# Side-chain replacements in an antibody Fv against a MoaD/ThiS family protein

The target, a MoaD/ThiS family protein from Lentisphaera (possibly one domain of it): MNCYHLQYFSLLGDFTKKSSEALNSEAQSPEELYAEIEQIYSFSYDKDKFRVAINDEFSDWNTALNDGDRIVFIPPVAGG

The starting Fv, with heavy (HC) and light (LC) variable domains: VH: EVQLQQSGPELVQPGASVKISCKTSGYTFTRYFMHWVKQSHGKSLEWIGGIIPEFGIPSYKQSFKDKATLTVDKSSSTAYMELNSLTSEDSAVYYCATKEDKYWGQGTLVTVSA VL: DILLTQSPAILSVSPGERVSFSCRASQSVYKNLHWFQQRINGSPRLLIEYANKLASGIPSRFSGSGSGTDFTLTINSVESEDIADYYCQQRVNEPITFGSGTKLEIK

The target site included strand residues His5, Arg51, Ala53, Arg70 and Ile74, and loop stretches Asn55–Phe58, Asp67–Asp69 and Pro75–Val77. Numbering is sequential along each chain, and residues without an HC or LC label belong to the target.

All structures and outcomes here were computed, and none was measured at the bench. Each candidate was compared with the baseline, the best design so far. The first baseline was the starting Fv, which had no reliable docking pose.

## HC Phe33Trp

HC Phe33Trp was predicted to be harmful. The replacement enlarged an aromatic side chain in CDR-H1, but neither version docked convincingly, so contacts could not explain the decline.

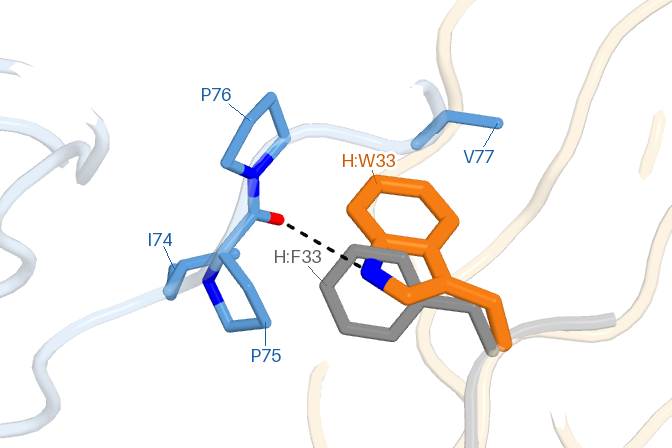
HC Phe33Trp with target Ile74, Pro75, Pro76 and Val77, the old binder overlaid on the new pose (old side chain gray, new orange, target blue). These views use one predicted model apiece and draw its polar contacts as dashes; only those that persist from model to model count as bonds in the text.

## HC Phe33Leu + HC Glu100Ser

With HC Phe33Leu + HC Glu100Ser, predicted binding was weaker. CDR-H1 lost a ring and CDR-H3 a negative charge. The pose stayed uncertain, and the two effects could not be separated.

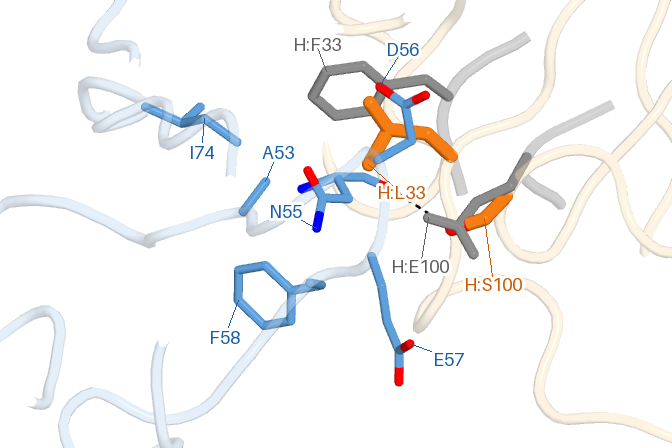
HC Phe33Leu + HC Glu100Ser with target Ala53, Asn55 through Phe58, and Ile74.

## HC Arg31Tyr + HC Phe55Ile + LC Tyr30Arg

HC Arg31Tyr + HC Phe55Ile + LC Tyr30Arg weakened predicted binding. This candidate altered CDR-H1, CDR-H2 and CDR-L1 together and left no dependable interface to interpret.

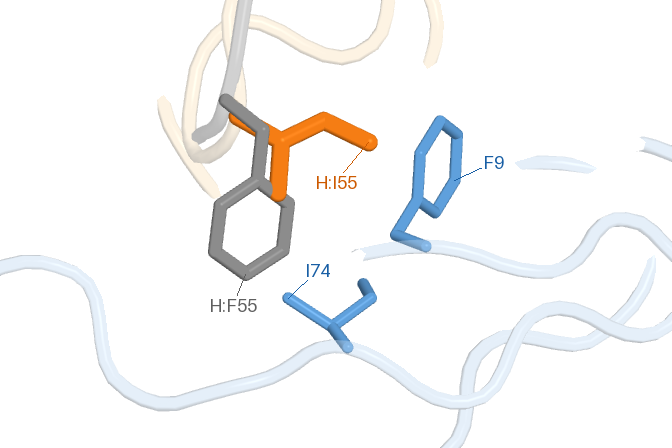
HC Phe55Ile with target Phe9 and Ile74, the old binder overlaid on the new pose.

## LC Tyr30Glu

LC Tyr30Glu was predicted to be harmful. An acid in place of this CDR-L1 ring left the docking unresolved and the cause unclear.

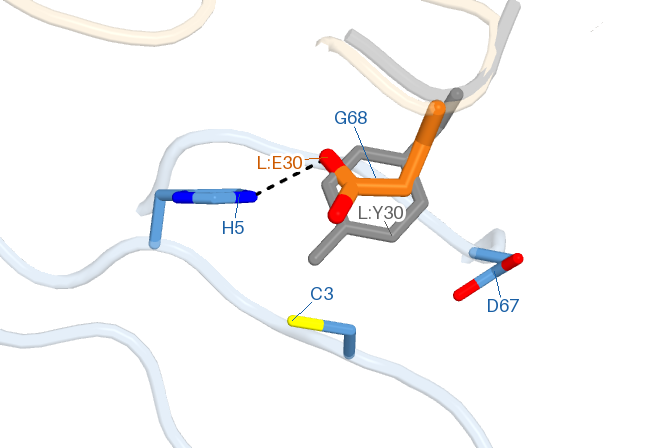
LC Tyr30Glu with target Cys3, His5, Asp67 and Gly68.

## HC Phe33Asp + LC Glu94Tyr

For HC Phe33Asp + LC Glu94Tyr, predicted binding fell. A ring became an acid in CDR-H1, and the reverse happened in CDR-L3. No trustworthy pose emerged, and the starting Fv remained the baseline.

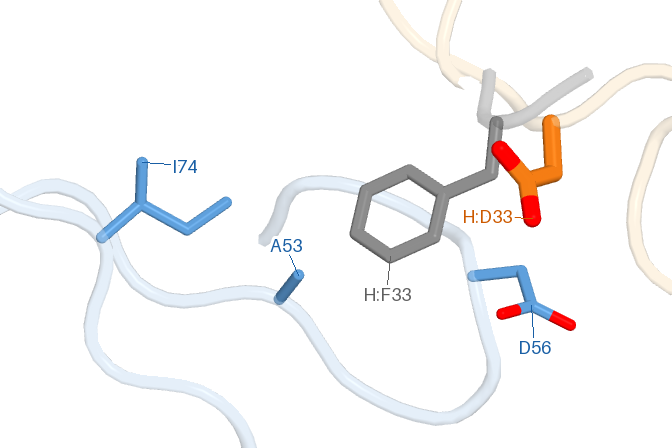
HC Phe33Asp with target Ala53, Asp56 and Ile74.

## HC Glu100Asn + LC Asn52Thr

HC Glu100Asn + LC Asn52Thr made predicted binding much stronger, and the candidate became the baseline. A credible pose appeared, with HC Asn100 grazing Asn55 and Asp56. LC Thr52, in CDR-L2, made no lasting target contact.

Removing an acid near Asp56 may have relieved repulsion. However, neither replacement was tested alone, and the earlier HC Glu100Ser had removed the same charge without benefit when paired with HC Phe33Leu.

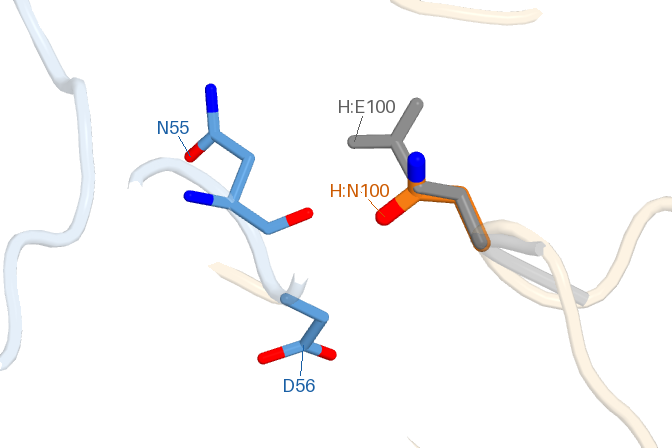
HC Glu100Asn with target Asn55 and Asp56.

## HC Phe33Tyr + HC Glu54Val + HC Ser59Thr

HC Phe33Tyr + HC Glu54Val + HC Ser59Thr was predicted to be very harmful, and the pose became unreliable. In the baseline, HC Phe33 lay against Ala53, Asp56, Phe58 and Ile74, with a main-chain hydrogen bond to Asp56. In CDR-H2, HC Glu54 formed a salt bridge with Arg51 and touched Phe58, while HC Ser59 had no stable contact. A hydroxyl in a largely nonpolar patch and the loss of a charge pair were both plausible causes.

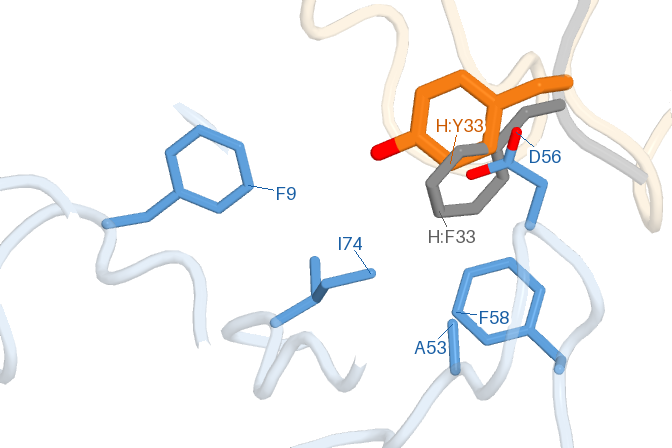
HC Phe33Tyr, overlaid on the baseline pose, with target Phe9, Ala53, Asp56, Phe58 and Ile74.

## HC Phe55Trp + HC Asn100Pro

Predicted binding was weaker with HC Phe55Trp + HC Asn100Pro. HC Trp55 kept the phenylalanine's packing against Arg51, Phe58, Ile74, Pro76 and Ala78, and added a hydrogen bond to the Pro76 backbone. HC Pro100 brushed Asn55 but no longer Asp56, and the salt bridge from HC Glu54 to Arg51 disappeared. That loss may have outweighed the new bond.

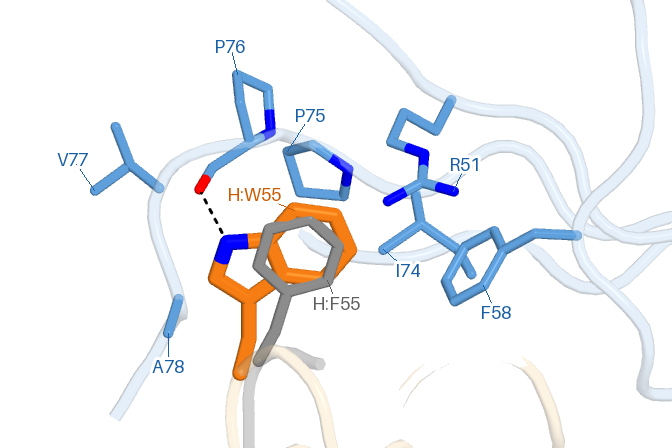
HC Phe55Trp with target Arg51, Phe58 and Ile74 through Ala78.

## HC Phe33Ile + LC Asn32Gln

HC Phe33Ile + LC Asn32Gln sharply weakened predicted binding. No dependable pose remained. LC Asn32, in CDR-L1, had only skimmed Asn55 and Gly68, so suspicion fell more on HC Ile33, whose branched shape may have fitted poorly where a flat ring had sat. The pairing left this unproven.

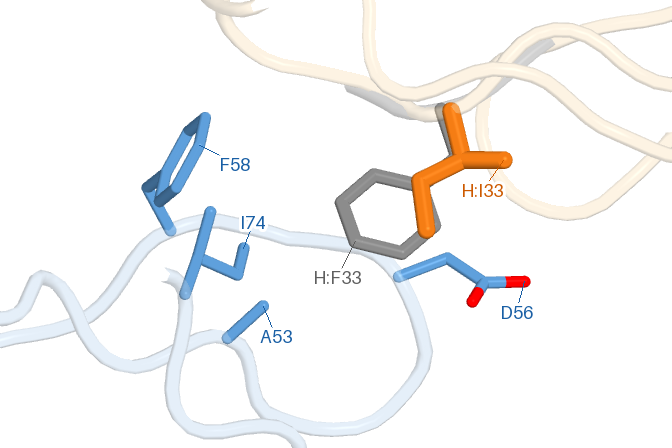
HC Phe33Ile with target Ala53, Asp56, Phe58 and Ile74.

## HC Thr30Tyr + HC Arg31Lys

HC Thr30Tyr + HC Arg31Lys was predicted to be harmful. In CDR-H1, HC Tyr30 only grazed Phe58, as the threonine had. HC Lys31 reproduced the arginine's packing and salt bridge with Glu57 and its main-chain hydrogen bond with Phe58. These unchanged contacts did not account for the decline.

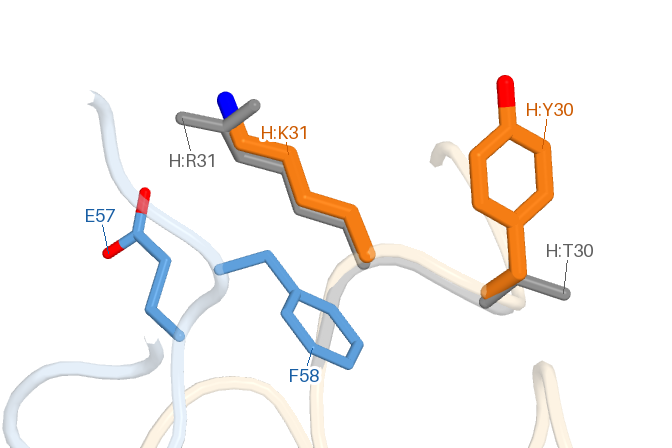
HC Thr30Tyr + HC Arg31Lys with target Glu57 and Phe58.

## HC His35Lys + HC Glu54Tyr + LC Tyr30Lys

With HC His35Lys + HC Glu54Tyr + LC Tyr30Lys, predicted binding was far weaker. In CDR-H1, HC Lys35 turned the histidine's hydrogen bond to Asp56 into a salt bridge. LC Lys30 kept the tyrosine's contacts with Cys3 and Gly68 and paired with Asp67, but lost His5. HC Tyr54 still touched Phe58 but gave up the Arg51 salt bridge. The new charge pairs apparently did not compensate for the losses.

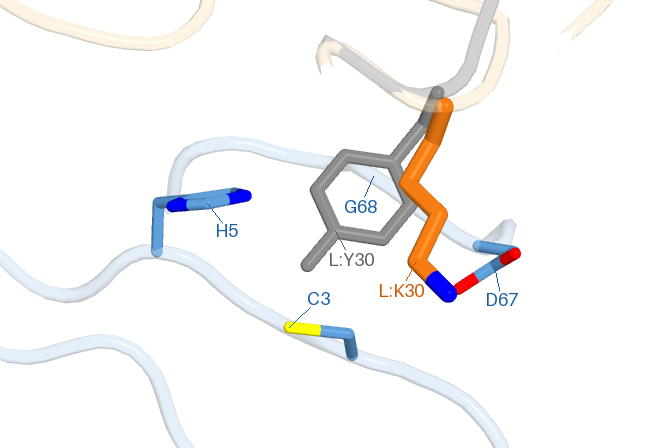
LC Tyr30Lys with target Cys3, His5, Asp67 and Gly68.

## LC Arg91His

LC Arg91His was predicted to be very helpful and was carried into the baseline. The CDR-L3 arginine had made only glancing contact with Arg70, whereas the histidine packed against it and formed hydrogen bonds, including one involving the backbone. A compact, mostly neutral ring probably suited this positive neighbor better than another positive charge.

Elsewhere, HC Tyr32 gained a hydrogen bond to Glu57. LC Glu94 lost its packing and salt bridge with Arg70, which suggested that this pairing was dispensable.

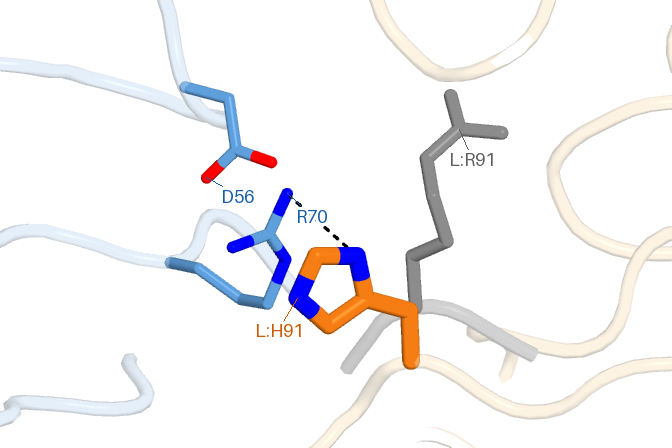
LC Arg91His with target Asp56 and Arg70.

## HC Tyr32His + HC His35Arg + HC Asp101Phe

HC Tyr32His + HC His35Arg + HC Asp101Phe strengthened predicted binding, and all three replacements joined the baseline. HC His32 kept the tyrosine's packing on Glu57 but not its hydrogen bond. HC Arg35 exchanged a hydrogen bond to Asp56 for a salt bridge, though it lay near the like-charged Arg70. Neither side chain at HC 101, in CDR-H3, engaged the target steadily, and HC Asn100 lost a hydrogen bond to the Asn55 backbone.

The salt bridge may have contributed, but it was never isolated, and HC Lys35 had made a similar one in a much poorer candidate.

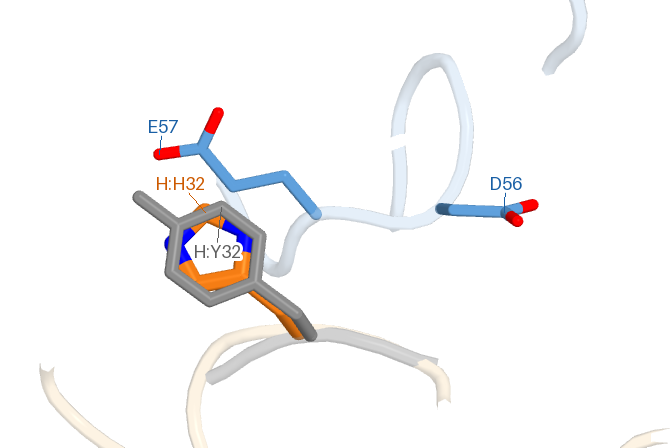
HC Tyr32His with target Asp56 and Glu57.

## HC Phe33Tyr

On its own, HC Phe33Tyr made predicted binding much weaker. The tyrosine kept its packing and main-chain bond with Asp56 but lost Ala53, Phe58 and Ile74. The disruption spread: HC Arg31 stopped packing on Glu57, HC Phe55 left Ile74, and HC Glu54 lost its Arg51 salt bridge. The nonpolar patch seemed unable to accommodate even an added hydroxyl.

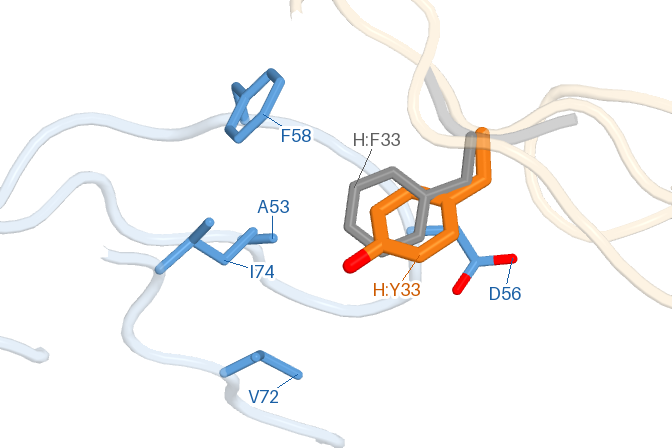
HC Phe33Tyr with target Ala53, Asp56, Phe58, Val72 and Ile74.

## HC Phe33Glu + LC Asn93His

HC Phe33Glu + LC Asn93His was predicted to be severely harmful, leaving the docking uncertain. LC Asn93, in CDR-L3, had scarcely reached Ser20. The likelier cause was HC Glu33, which would put a negative charge beside Asp56 and against nonpolar side chains.

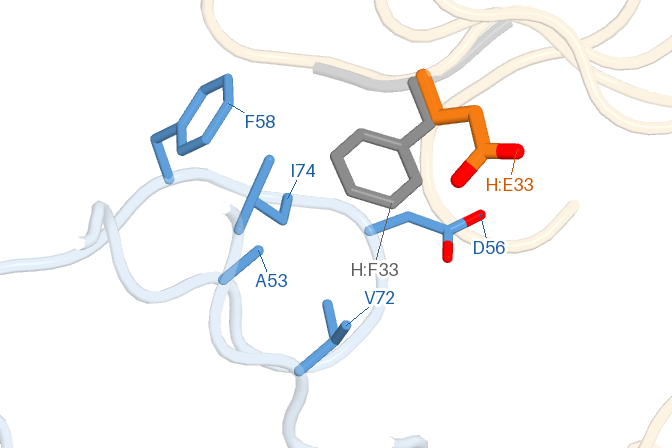
HC Phe33Glu, overlaid on the baseline pose, with target Ala53, Asp56, Phe58, Val72 and Ile74.

## The final design and what the target favored

The best design carried HC Tyr32His + HC His35Arg + HC Glu100Asn + HC Asp101Phe + LC Asn52Thr + LC Arg91His. Its modelled interface was confident, and its predicted binding was far stronger than at the start.

Final sequence: VH: EVQLQQSGPELVQPGASVKISCKTSGYTFTRHFMRWVKQSHGKSLEWIGGIIPEFGIPSYKQSFKDKATLTVDKSSSTAYMELNSLTSEDSAVYYCATKNFKYWGQGTLVTVSA VL: DILLTQSPAILSVSPGERVSFSCRASQSVYKNLHWFQQRINGSPRLLIEYATKLASGIPSRFSGSGSGTDFTLTINSVESEDIADYYCQQHVNEPITFGSGTKLEIK

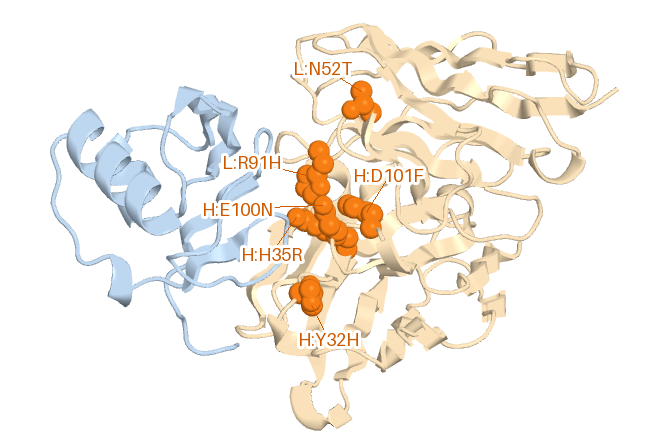
The final complex, with the target pale blue, the binder pale orange and side chains that differ from the start as orange spheres.

The predictions favored hydrophobic packing around Phe58 and Ile74, supplied by HC Phe33, HC Ile52 and HC Phe55. Phenylalanine suited HC 33 best: every candidate that replaced it fared worse, though only tryptophan and tyrosine were tested alone.

Around that core, the models favored complementary charges: HC Glu54 with Arg51, HC Arg35 with Asp56, and LC Lys31 with Asp67. HC Arg31 and HC His32 packed on Glu57, while LC Tyr30 covered Cys3, His5 and Ala22. Near Arg70, compact polar side chains were preferred, with LC His91 and HC Asn100 both hydrogen-bonding to it.

The predictions argued against changing the ring at HC 33, breaking the Arg51 salt bridge, keeping arginine at LC 91 and, less certainly, keeping an acid at HC 100. Extra hydrogen bonds or salt bridges did not rescue candidates that gave up these favored contacts.